# Fitting a minibinder to the Sol1 ARID domain

A positively charged arginine stands beside a nonpolar patch on our target, the ARID domain of Sol1, a SWI/SNF chromatin-remodeling subunit from Schizosaccharomyces pombe. A 70-residue minibinder faces this site, mainly with helices 2 and 5.

Target: AASFDKFMVSLISFMEKRGTPIKSYPQINNTPINLMMLYALVMRAGGSRQVSAHNFWPKISASLGFPSPDAISLLIQYYNSYLLPYEEAWL

Starting binder: MKRKYSKEEIIRMLEEADKEELKAFIETLDKLFENHTKEEIKEIFSDPEIQEALAKLNEGNRHFLRILLA

The two are predicted to dock like this:
């Protein structure tokens, strides 16, 4: 809870300063995506380029509670729009 | 239940959690932030012994901790 709140404040502020404010929270099948956990899983695997190069997205999606293959492409789209700029800023 | 953790306790907590799944590492961070202010943790983490322990963490876990303290 505390870590999630700290992460979301940082992400929201970053995206607002970037001129791409978060307008709605992403979800798959009416289940909100835990953006903090998604980011942390991707960075633990070496970053989004490494995840794509080694096809870790299915494992990450399953870890977040979205085991359906249909969810994987949507999860990638949400990462690229909500989190990828944030990841790139920390490089 | 809620109390300030010592330097030695924090090192142990992070080292043990780093070996576990990400969820367990995040839960450990939640405990730290519930019992210390962000500024207190930054001051604790400036200690060379803590810095040495942080350097041994999984790189992704260390990065994640860095962003939460930024």
């Amino acid at each position: 809870a505390a870590s999630f709140d700290k992460f979301m404040v940082s992400l929201i502020s970053f995206m607002e300063k970037r001129g791409t404010p978060i307008k709605s929270y992403p979800q798959i099948n009416n289940t909100p995506i835990n953006l903090m956990m998604l980011y942390a899983l991707v960075m633990r695997a070496g970053g989004s380029r490494q995840v794509s190069a080694h096809n870790f997205w299915p494992k990450i999606s399953a870890s977040l509670g979205f085991p359906s293959p249909d969810a994987i492409s949507l999860l990638i789209q949400y990462y690229n729009s909500y989190l990828l700029p944030y990841e790139e800023a920390w490089l | 239940m809620k109390r300030k953790y010592s330097k030695e306790e924090i090192i142990r907590m992070l080292e043990e959690a780093d070996k576990e799944e990400l969820k367990a590492f995040i839960e450990t961070l939640d405990k730290l932030f519930e019992n210390h202010t962000k500024e207190e943790i930054k001051e604790i983490f400036s200690d060379p012994e803590i810095q040495e322990a942080l350097a041994k963490l999984n790189e992704g876990n260390r990065h994640f901790l860095r962003i939460l303290l930024a």

All structures and changes in binding here come from computation, not measurement. Each mutant makes two swaps in the baseline, the best binder so far, and they are discarded unless we carry them forward.

## 1. Positions 64 and 66

On binder helix 5, Phe64 touches target Phe7, Met36 and Ala40, while Arg66 meets target Trp90. What's the likely effect of tyrosine in place of each?

Result: Likely a large loss in binding. No reliable pose emerges, but burying a hydroxyl at position 64 may be costly.

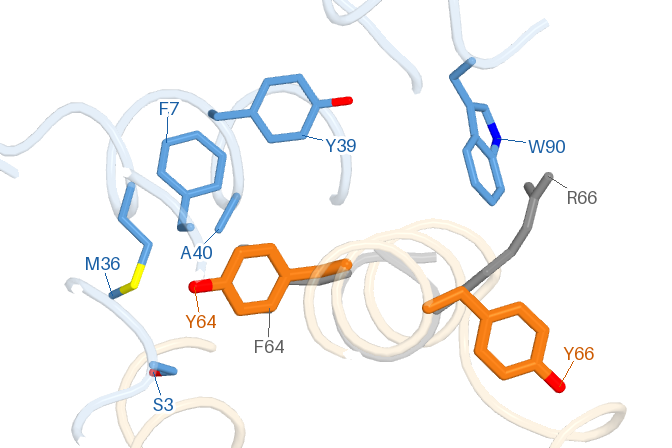
Tyrosines in place of Phe64 and Arg66 (old side chains gray, new orange), with target residues including Phe7, Met36 and Trp90 (blue). In every panel, a dashed line is a polar contact in that particular model; only those that persist from model to model count as bonds in the text.

## 2. Positions 18 and 22

Asp18 on helix 1 grazes target Arg44; Leu22 on helix 2 nestles against target Met37, Ala40, Leu41 and Arg44. With tryptophan in place of Asp18 and lysine in place of Leu22, is binding tighter or looser?

Result: Far looser, by prediction. The pose is uncertain, though lysine might repel target Arg44.

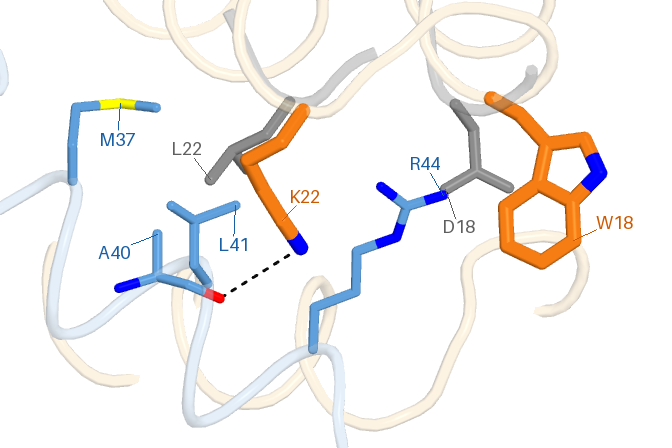
The Trp18 and Lys22 swaps, with target Met37, Leu41 and Arg44.

## 3. Positions 26 and 30

On helix 2, Ile26 touches target Met36, and Asp30 hydrogen-bonds to the target's first three residues. Do histidine in place of Ile26 and tyrosine in place of Asp30 strengthen binding?

Result: No, predicted binding gets much weaker. Without a trustworthy pose, we can only suspect that both attachments suffer.

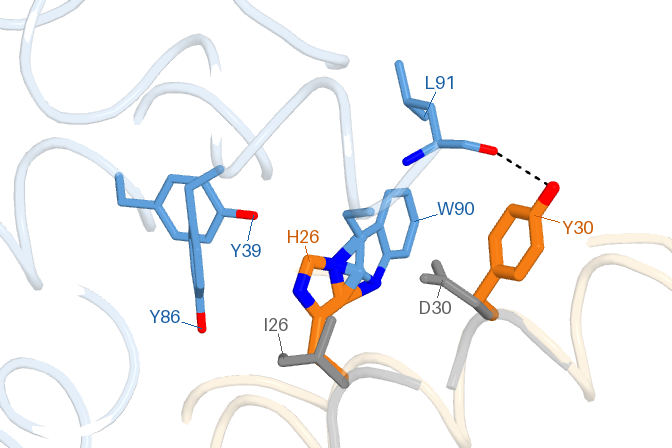
The His26 and Tyr30 swaps, old binder overlaid on the new pose, with target Tyr39, Tyr86 and Trp90.

## 4. Positions 67 and 70

Ile67 on helix 5 contacts target Tyr39, Tyr86 and Trp90; the binder's terminal Ala70 also meets that tryptophan. Do methionine in place of Ile67 and isoleucine in place of Ala70 leave binding unchanged?

Result: No, computed binding goes down. Both keep their partners and Met67 adds target Phe7, but binder Ile26, His63 and Phe64 lose contacts, suggesting a disturbed fit.

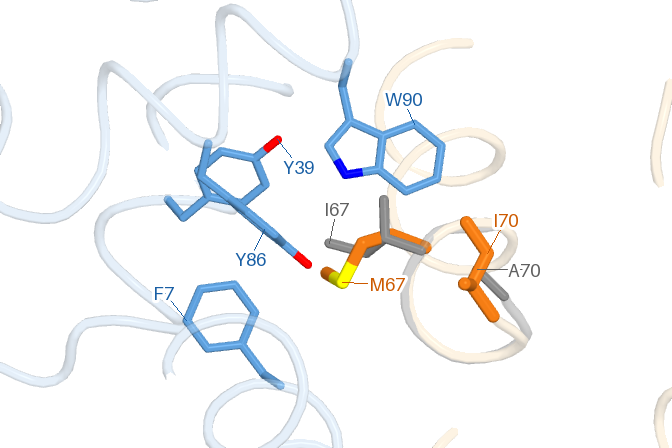
The Met67 and Ile70 swaps, with target Phe7, Tyr39, Tyr86 and Trp90.

## 5. Positions 31 and 66

Lys31 on helix 2 has no lasting target contact; Arg66 rests on target Trp90. Is binding impaired by arginine in place of Lys31 and asparagine in place of Arg66?

Result: No, it's predicted to be roughly preserved. Asn66 only skims the tryptophan, so that contact seems dispensable.

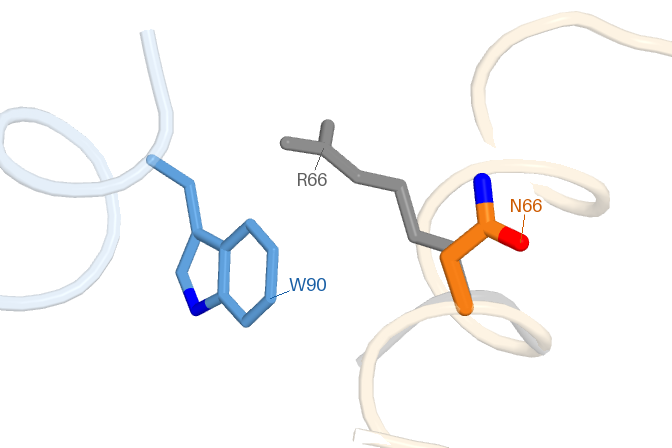
The Asn66 swap, with target Trp90.

## 6. Positions 29 and 66

Leu29 on helix 2 brushes target Ser3, and Arg66 leans on target Trp90. Could tyrosine in place of each give a tighter hold?

Result: No, a looser hold is expected. Both rings contact those partners, but binder Asp30 loses its hydrogen bonds to the target backbone, perhaps through crowding.

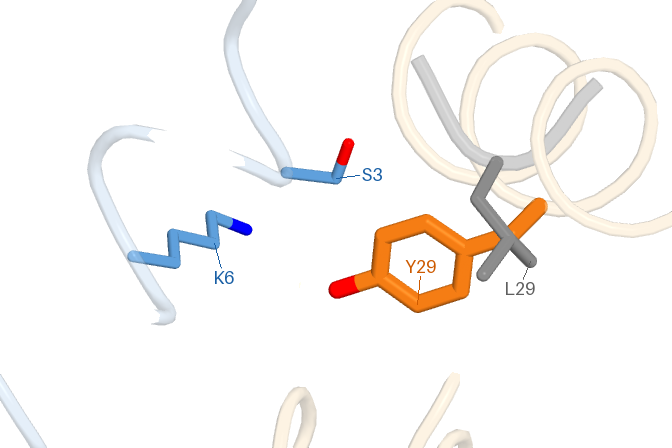
The Tyr29 swap, with target Ser3 and Lys6.

## 7. Positions 22 and 70

Leu22 covers the patch around target Leu41, and Ala70 touches target Trp90. What's the likely effect of aspartate in place of Leu22 and asparagine in place of Ala70?

Result: Likely no real change. Those contacts disappear, but Asp22 hydrogen-bonds to target Ser63 and binder Asp18 forms a salt bridge with target Arg44, possibly compensating.

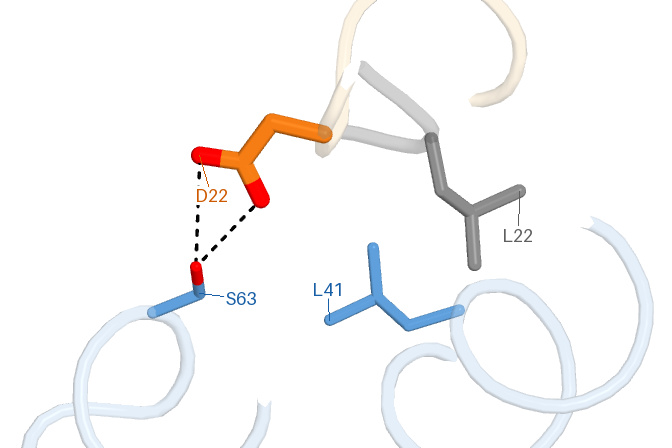
The Asp22 swap, old binder overlaid on the new pose, with target Leu41 and Ser63.

## 8. Positions 18 and 61

Asp18 and, on helix 5, Asn61 scarcely reach target Arg44. With serine in place of Asp18 and aspartate in place of Asn61, is binding tighter or looser?

Result: Tighter in the model, and we carry both swaps forward. Ser18 stays peripheral, while Asp61 forms a salt bridge with the arginine, the likelier source of the gain.

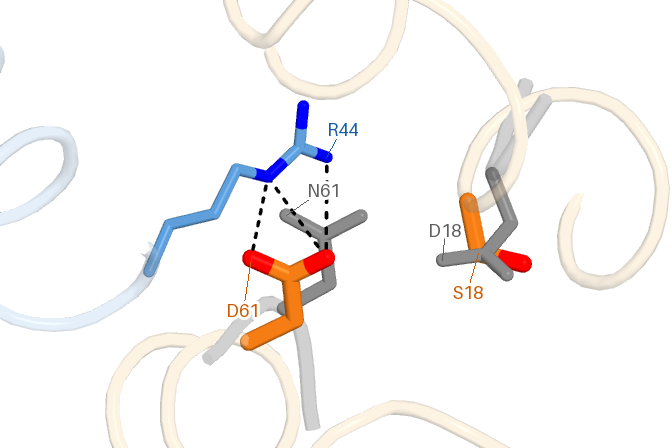
The Ser18 and Asp61 swaps, with target Arg44.

## 9. Positions 33 and 63

Phe33 on helix 2 lies against target Ala2 and Lys6. His63 on helix 5 contacts target Met43, Trp90 and Tyr39, hydrogen-bonding to the last. Do aspartate in place of Phe33 and tryptophan in place of His63 strengthen binding?

Result: No, predicted binding weakens sharply. Asp33 pairs with target Lys6 and Trp63 keeps the hydrogen bond, but binder Ile67 and Leu68 lose aromatic contacts. Poorer packing may outweigh the new salt bridge.

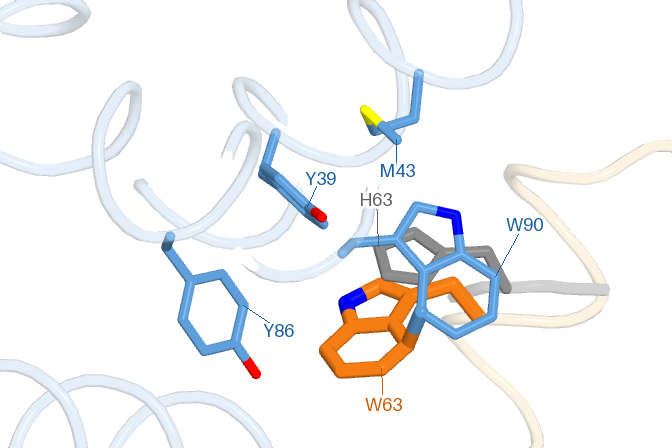
The Trp63 swap, with target Tyr39, Met43, Tyr86 and Trp90.

## 10. Positions 22 and 25

On helix 2, Leu22 fills its nonpolar patch and Phe25 grazes target Arg44. Do glycine in place of Leu22 and tryptophan in place of Phe25 leave binding unchanged?

Result: No, computed binding drops. Trp25 settles against the arginine, but Gly22 leaves the patch nearly bare and may loosen the helix.

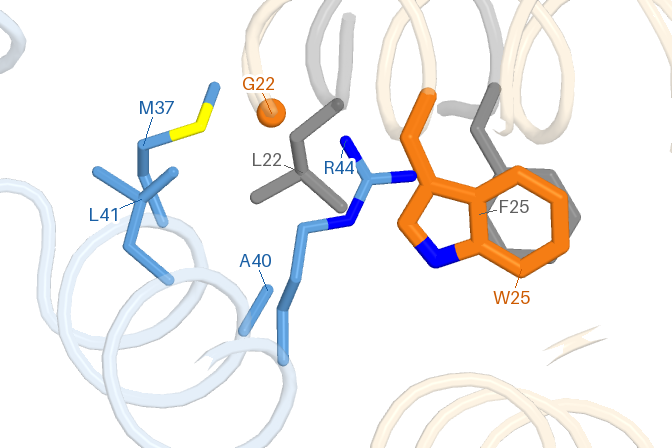
The Gly22 and Trp25 swaps, with target Met37, Leu41 and Arg44.

## 11. Positions 22 and 60

Leu22 occupies the same patch, while Gly60 on helix 5 skims target Met43 and Arg44. Is binding impaired by alanine in place of Leu22 and isoleucine in place of Gly60?

Result: Yes, by prediction. Ile60 reaches target Met43, Arg44 and Trp90, but Ala22 retains only target Ala40. Lost coverage or added bulk could be responsible.

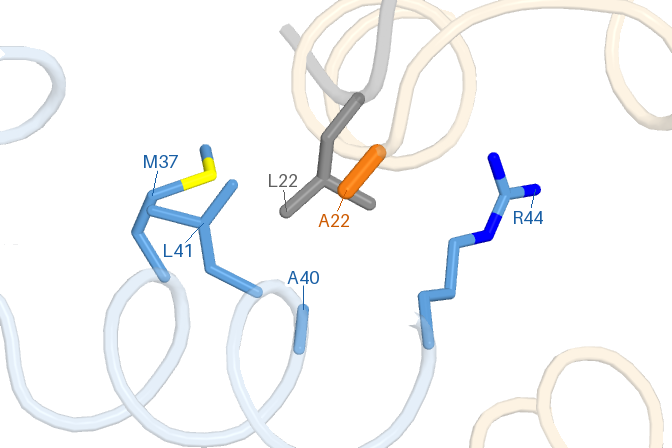
The Ala22 swap, with target Met37, Ala40, Leu41 and Arg44.

## 12. Positions 22 and 61

Leu22 and Asp61 both engage target Arg44, through packing and charge respectively. Could valine in place of Leu22 and glutamate in place of Asp61 tighten the hold?

Result: No, the modelled hold is looser. Val22 keeps leucine's partners and Glu61 keeps the salt bridge, so the contacts don't explain the loss.

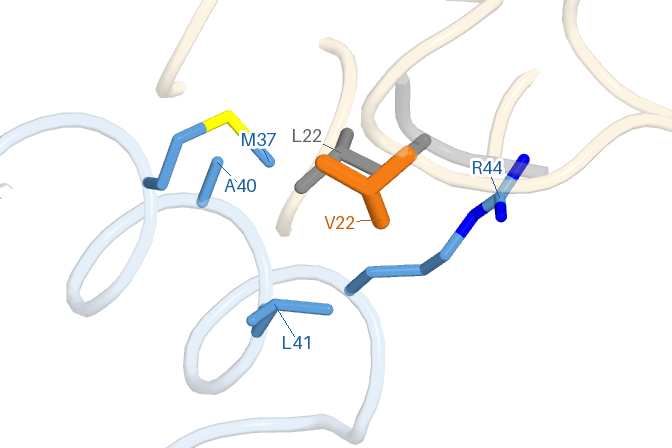
The Val22 swap, with target Met37, Ala40, Leu41 and Arg44.

## 13. Positions 34 and 64

Glu34 on helix 2 brushes target Ala2; Phe64 sits against target Phe7, Met36 and Ala40. What's the likely effect of aspartate in place of Glu34 and leucine in place of Phe64?

Result: Likely a slight gain, and both swaps join the baseline. Each touches its partners only lightly, but binder Phe33 and Asp61 gain contacts, perhaps because the helices settle better.

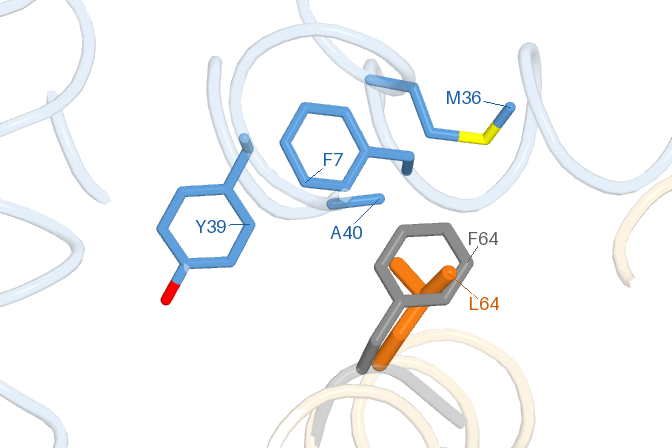
The Leu64 swap, with target Phe7, Met36, Tyr39 and Ala40.

## 14. Positions 60 and 61

Gly60 hardly meets the target, while Asp61 pairs with target Arg44. With methionine in place of Gly60 and glutamate in place of Asp61, is binding tighter or looser?

Result: Looser, as computed. Met60 contacts target Ala40, Met43 and Arg44, but the salt bridge and binder Glu20's hydrogen bond vanish, which probably costs more.

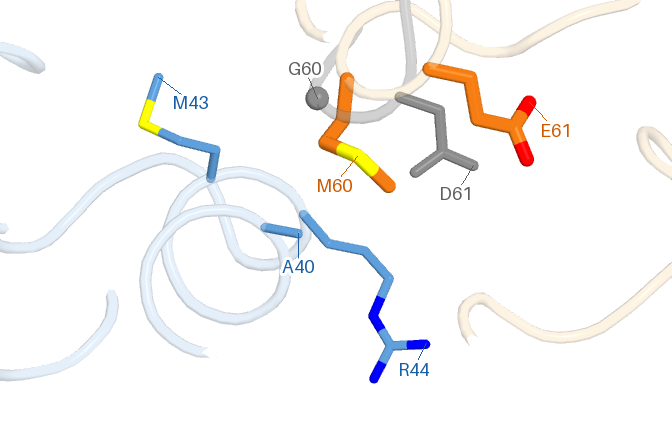
The Met60 and Glu61 swaps, with target Ala40, Met43 and Arg44.

## 15. Positions 20 and 59

Glu20, in a binder loop, hydrogen-bonds through its backbone to target Arg44; Glu59 on helix 5 has no stable target partner. Do lysine in place of Glu20 and phenylalanine in place of Glu59 strengthen binding?

Result: Yes, predicted binding strengthens, and we carry both forward. Lys20 keeps the backbone bond, while Phe59 meets target Leu91, plausibly extending the nonpolar interface.

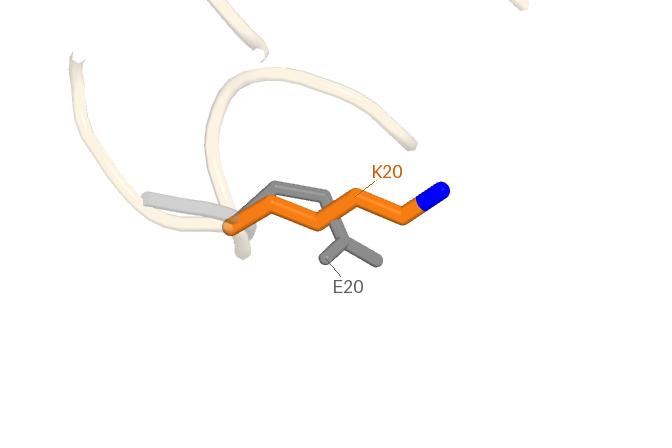
The Lys20 swap, with no target residue close enough to draw.

## 16. Positions 20 and 60

Lys20's backbone bonds to target Arg44, which Gly60 just brushes. Do tryptophan in place of Lys20 and glutamate in place of Gly60 leave binding unchanged?

Result: No, computed binding falls steeply. Glu60 presses against target Met43 and Arg44, but the backbone bond goes, and binder Phe33 and Phe59 lose contacts. Bulk at position 60 may shift the binder.

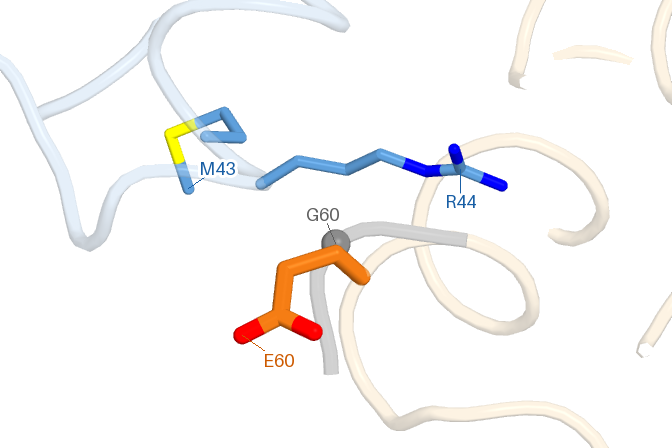
The Glu60 swap, with target Met43 and Arg44.

## What this target wants

Mutant 15 is the best design, predicted to bind far better than the start. It carries Ser18, Lys20, Asp34, Phe59, Asp61 and Leu64.

Final binder: MKRKYSKEEIIRMLEEASKKELKAFIETLDKLFDNHTKEEIKEIFSDPEIQEALAKLNFGDRHLLRILLA

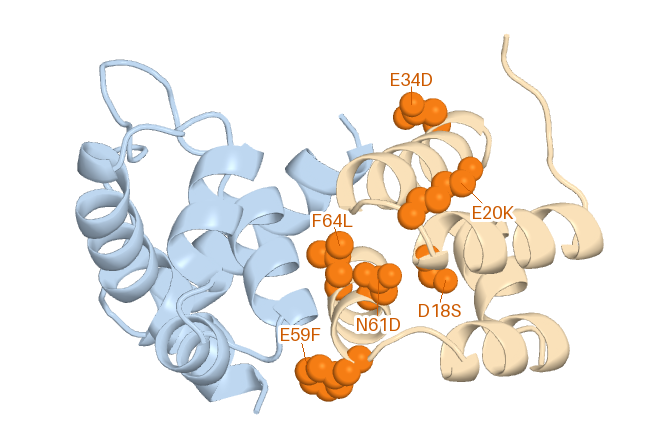
The final complex, target pale blue and binder pale orange, with side chains changed from the start as orange spheres.

Because the swaps come in pairs, single-position preferences remain inferences. Around target Arg44, the predictions favor aspartate over glutamate at binder position 61, a backbone hydrogen bond from position 20, and leucine at 22, although aspartate there is tolerated alongside new polar contacts.

Along helix 2, they favor nonpolar Ile26 and Phe33, with Asp30 hydrogen-bonding to the start of the target chain. On helix 5, they favor His63 bonded to target Tyr39, nonpolar Ile67 and Leu68 against the target's aromatic rings, Phe59 beside target Leu91 and, slightly, leucine at 64.

They disfavor mutants with anything larger than glycine at 60, lysine or a smaller nonpolar residue at 22, or tyrosine at 29, 30 or 64. New contacts seldom raise predicted binding when existing hydrogen bonds and packing give way.